Engineer: A tryptophan on a target loop stands out at this site, with the binder's first, third and fourth helices all against it. The target is a bacterial methyltransferase type 11 domain-containing protein, and the binder is a 94-residue minibinder.

Target: MMKRYIEKWLSEEKESFSGWDFSRLNGRTREEDTPWDYKKIVLDALQEDMHLLDMGTGGGEFLLTLGHPYEKTAVTEGWEPNVELCREKLGPLGIRVEQVLDDTKLPFEDGAFDLIINRHEAYDVSEVKRILKPDGLFITQQVGGRNNDWLSSFLIPGHRTEYDEFCLVNEAEKFRTAGFNLLDQQEAFPKMRFYDVGAIVYYAKVIEWEFPGFSVEKQLERLVELQKTVEKTGYVESLEHRFLIIAKNR

Starting binder: MSKEQKQKIMRLILASGFIKYNHVSKEDVFRYIKKIVKKFNLTKEELKEVIEEFLRNVYILVKSNEDTPEFAKKASEVAAVVEKLDLDEIFEED

Analyst: That is target W20, met by binder L14, F54, N57, V58 and F71. Every structure and binding outcome here comes from computation, with nothing measured.

Engineer: What happens with P69E and E70W, in the binder's fourth helix?

Analyst: The pair is predicted to be strongly advantageous, and this design becomes the parent sequence. P69 has no stable contact, whereas E69 forms a salt bridge with target R119. W70 gives up the glutamate's hydrogen bond to target H120 but stays against that ring and reaches V143, I207 and W209. A large aromatic plausibly suits that greasy patch, though either mutation could supply the gain.

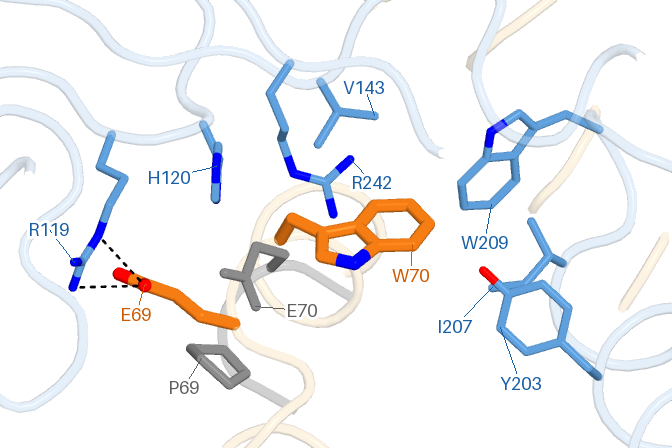
E70W and P69E near target R119, H120, V143, I207 and W209, with old side chains gray, new ones orange and target residues blue. In every panel, a dashed line is a polar contact in that particular model; only those that persist from model to model count as bonds in the text.

Engineer: What about A15S in the first helix, with T68F in the loop before the fourth?

Analyst: This design ranks higher, and both mutations carry forward. Position 15 only grazes target E208 and W209 as either residue. T68 touches target F22, while F68 extends to L25 and Y203 too. Covering that hydrophobic surface is a likely explanation, but the serine's share is unknown.

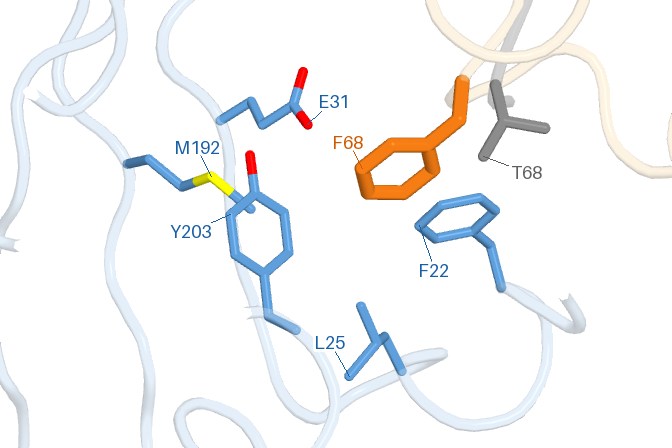
T68F beside target F22, L25, M192 and Y203.

Engineer: And E4R in the first helix, with Y21V in the loop after it?

Analyst: The design is predicted to bind far more weakly, so the parent sequence stays. Y21 lies across target V143, G144, G145, Y163 and F166, a surface that valine scarcely reaches. Glycines leave backbone exposed, which a flat ring can cover well. However, R4 also loses the contact E4 has with target F17, so both mutations may contribute.

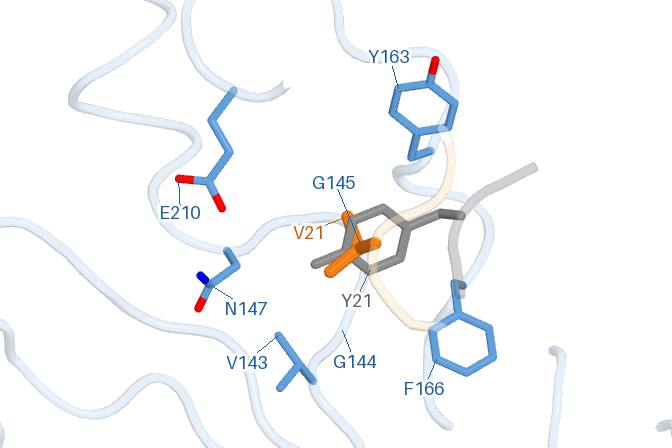
Y21V with target V143, G144, G145, Y163 and F166.

Engineer: Suppose the third helix takes F54L and L55A.

Analyst: They are predicted to be tolerated, with no real change, and are not kept. Leucine preserves the contact of F54 with target W20, while A55 only brushes W79, which L55 rests against. Binder Y59 loses target P81, but E83 gains contact with W79. Neither original side chain seems essential.

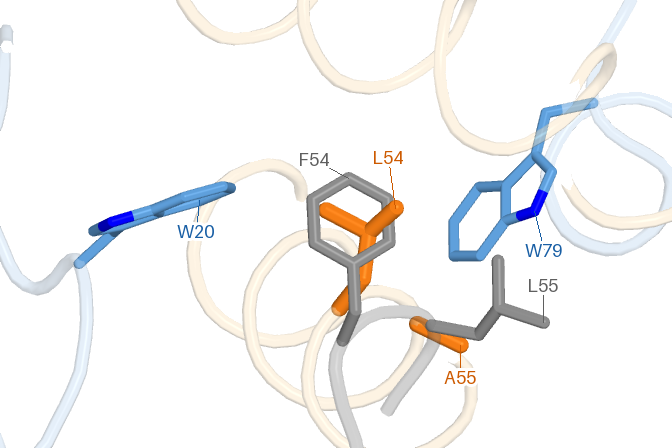
F54L and L55A next to target W20 and W79.

Engineer: How does L61F fare, further along that helix?

Analyst: It ranks about level with the parent sequence, which stays. Both side chains sit against target W20 and F22. Binder Y21 gains a hydrogen bond to target E210 and loses contact with Y163. Leucine apparently provides enough hydrophobic surface already.

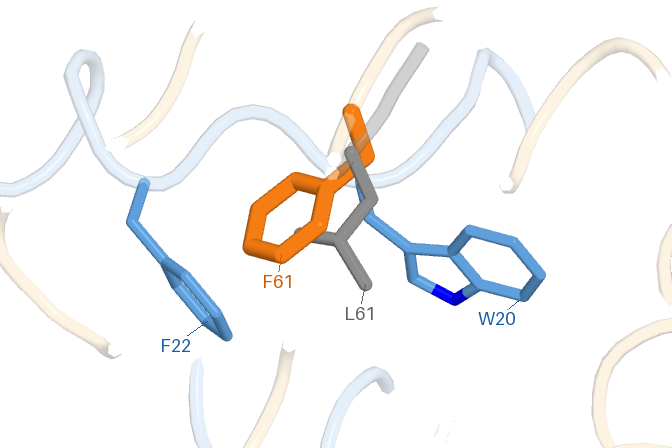
L61F alongside target W20 and F22.

Engineer: What do L14M and N57K do, in the first and third helices?

Analyst: Together they are predicted to be severely damaging, and both are dropped. In the parent sequence, L14 touches target W20 and W209, and N57 also meets W20. The new design cannot be placed reliably on the target, so there are no new contacts to interpret. Longer, flexible side chains may fit poorly around W20, but that is a guess.

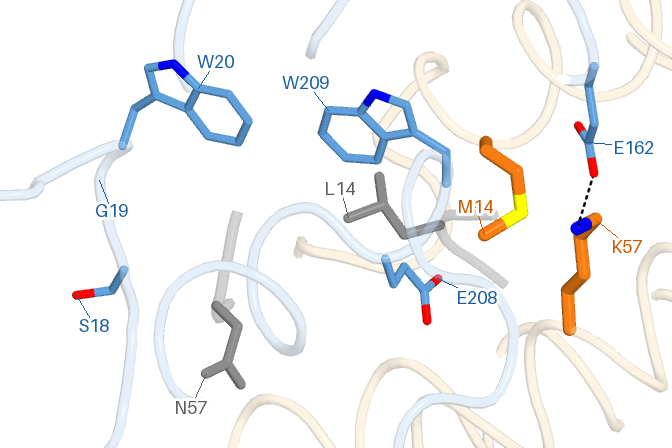
L14M and N57K in the region of target W20 and W209.

Engineer: What about I60K, in the third helix?

Analyst: That is expected to help, and it joins the parent sequence. Neither residue makes a lasting target contact, although binder N65 now meets target F22. Lysine might suit an exposed position or shift the nearby loop, but the contacts do not really explain the gain.

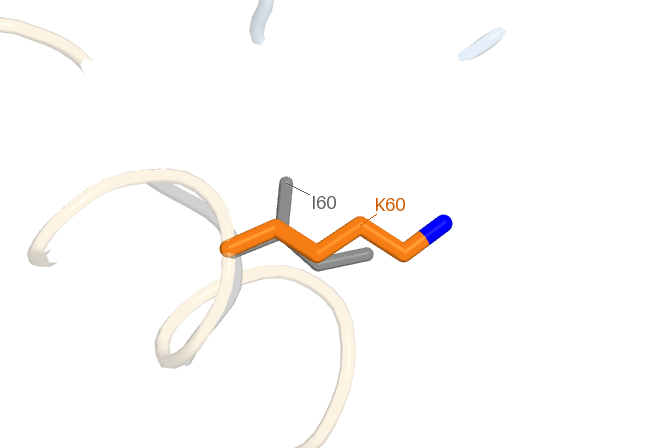
I60K, with no target residue close enough to draw.

Engineer: Now take L61F again, with K73S in the fourth helix.

Analyst: This combination ranks lower and is set aside. F61 keeps the leucine's contacts with target W20 and F22. K73 hydrogen-bonds to the backbone of target G56 and R119, whereas the short serine bonds to the H120 backbone and to E121. Binder Y21, N65 and F68 also lose contacts. Since L61F alone is neutral in the earlier parent sequence, losing the lysine is the likelier cause.

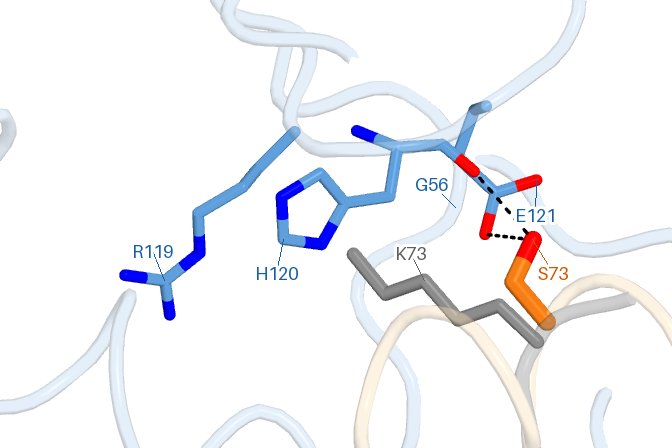
K73S among target G56, R119, H120 and E121.

Engineer: How about E4P with E69Q?

Analyst: The pair is expected to hurt, so neither is kept. P4 still touches target F17. Q69 replaces the salt bridge to target R119 with a hydrogen bond, and binder Y21 loses its bond to the G144 backbone. A neutral amide should attract arginine less than a carboxylate does, though proline could also disturb the first helix.

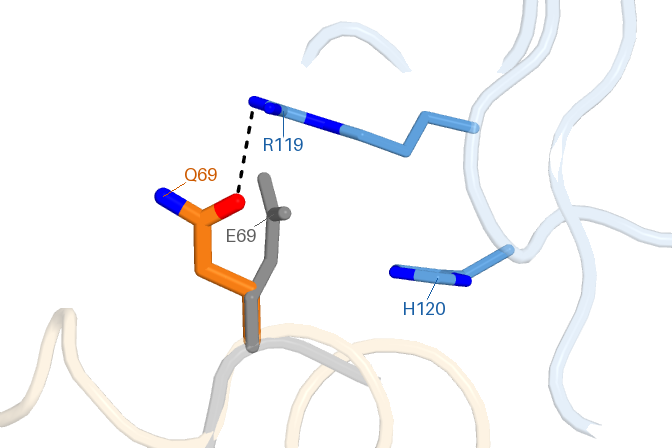
E69Q near target R119 and H120.

Engineer: And E77Q alone, in the fourth helix?

Analyst: It is predicted to be tolerated without a gain, leaving the parent sequence unchanged. E77 sits near the like-charged target E121 and hydrogen-bonds to the A122 backbone. Q77 bonds to E121 instead. Relief from repulsion may be offset by the lost backbone bond.

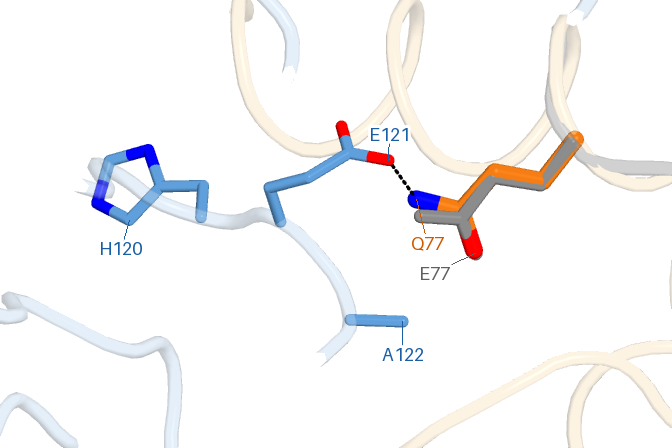
E77Q by target H120, E121 and A122.

Engineer: What comes of Q7R in the first helix, together with W70Y?

Analyst: Weaker binding is predicted, and the parent sequence stands. R7 keeps the glutamine's contact with target F17, adds a bond to its backbone and reaches S18. Y70 retains target H120 and V143 and hydrogen-bonds to N147 and E210, but loses W209. Binder F18, Y21 and F71 lose interactions too. Polar bonds may not repay the lost tryptophan contact, although Q7R could share the blame.

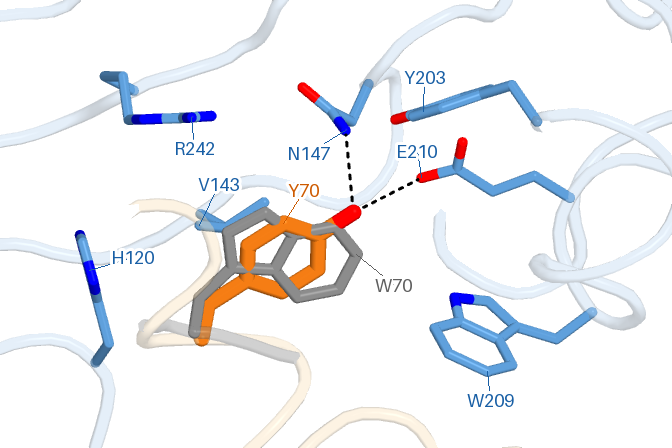
W70Y with target H120, V143, N147, W209 and E210.

Engineer: Do E46Q and S64N, both in the third helix, make a difference?

Analyst: The design ranks about the same and is not adopted. Neither position holds a target contact before or after, which fits the lack of effect from these mild polar swaps.

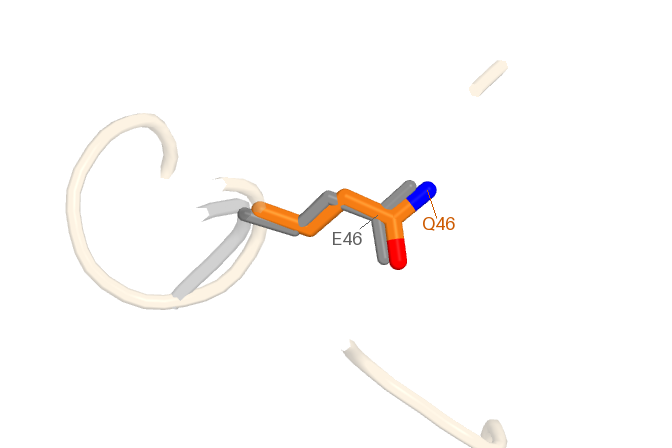
E46Q, with no target residue near enough to show.

Engineer: What if E69Q comes with F71R, also in the fourth helix?

Analyst: That is predicted to be highly damaging, and both are discarded. F71 nestles among target W20, F22, V206, I207 and W209. R71 keeps F22 and I207 and hydrogen-bonds to Y203, but loses V206 and both tryptophans. Q69 loses hold of target R119 altogether. A charge in this hydrophobic cluster is probably costly, though the missing salt bridge may add to the drop.

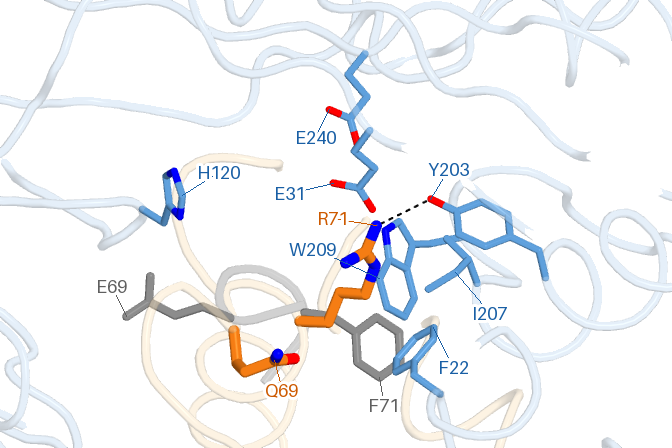
F71R and E69Q near target F22, H120, Y203, I207 and W209.

Engineer: How does H23R do, in the loop after the first helix?

Analyst: It is expected neither to help nor to hurt, so H23 stays. The histidine just skims target A122, while arginine forms a salt bridge with D103 and a hydrogen bond to the Y123 backbone. Perhaps water competes for these bonds at the rim, leaving little net benefit.

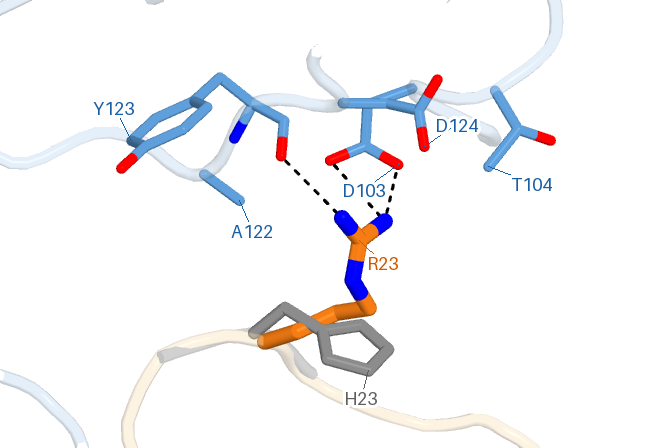
H23R near target D103, A122 and Y123.

Engineer: And K63L in the third helix, with K73R?

Analyst: This design is predicted to bind more weakly and is not kept. L63 loses the lysine's faint touch on target L85. R73 retains the G56 backbone bond and H120 contact and forms a salt bridge with target E121, but loses the R119 backbone bond. S73 lacks that bond too, so lysine may fit this spot particularly well, though neither replacement appears alone.

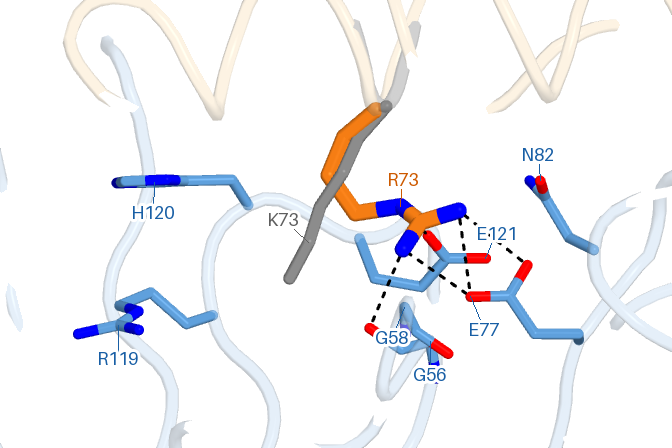
K73R among target G56, R119, H120 and E121.

Engineer: What about E4Y by itself?

Analyst: It ranks far lower and is dropped. E4 rests against target F17, but with tyrosine the binder has no dependable predicted placement. That modest contact does not explain such a large loss. It does suggest that the earlier mutations at position 4 could account for some of their designs' losses.

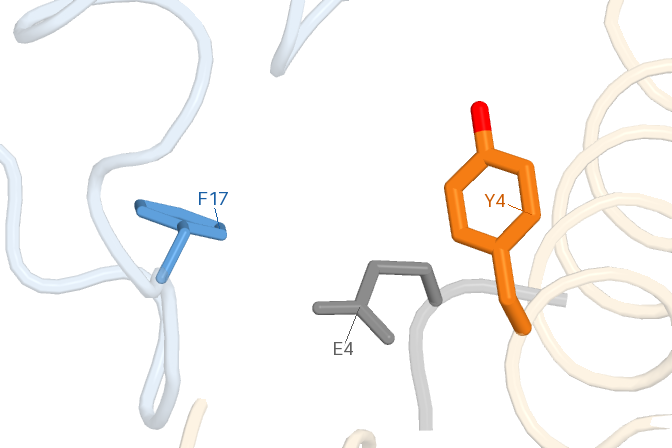
E4Y beside target F17.

Engineer: Which design comes out best overall?

Analyst: The one carrying A15S, I60K, T68F, P69E and E70W. It ranks far higher than the start, and its interface is predicted with confidence.

Best design: MSKEQKQKIMRLILSSGFIKYNHVSKEDVFRYIKKIVKKFNLTKEELKEVIEEFLRNVYKLVKSNEDFEWFAKKASEVAAVVEKLDLDEIFEED

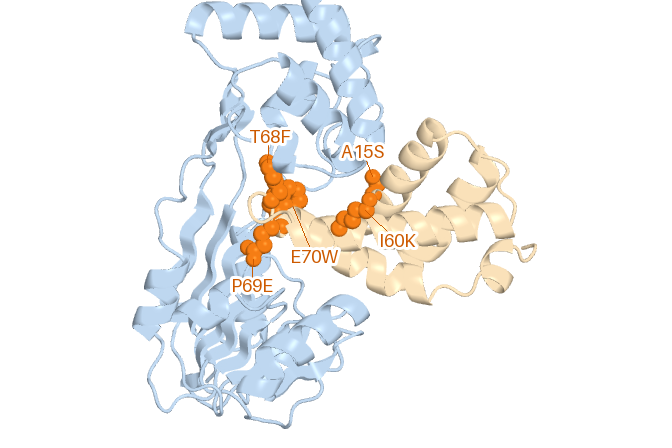
The final complex, with the target pale blue, the binder pale orange and side chains that differ from the start as orange spheres.

Engineer: So what does this target want from a binder?

Analyst: The predictions favor hydrophobic coverage of target W20, F22 and W209, supplied by binder L14, L61, F68, W70 and F71, with N57 also against W20. Aromatics suit positions 68, 70 and 71, while 61 takes leucine or phenylalanine. Binder Y21 covers the surface around target G144, and V58 and Y59 meet W79. Among polar residues, the predictions favor an acid at binder 69 facing target R119, lysine at 73 for the backbone of G56 and R119, and lysine over isoleucine at 60. Much of this rests on paired mutations, so individual roles remain inferences.

They argue against putting a charge at binder 71, shrinking 21 or 70, changing 14 and 57 together, or replacing E4, K73 or E69. Added polar bonds at 23 or 77 bring no predicted gain, so preserving the contacts around the target's aromatic rings comes first.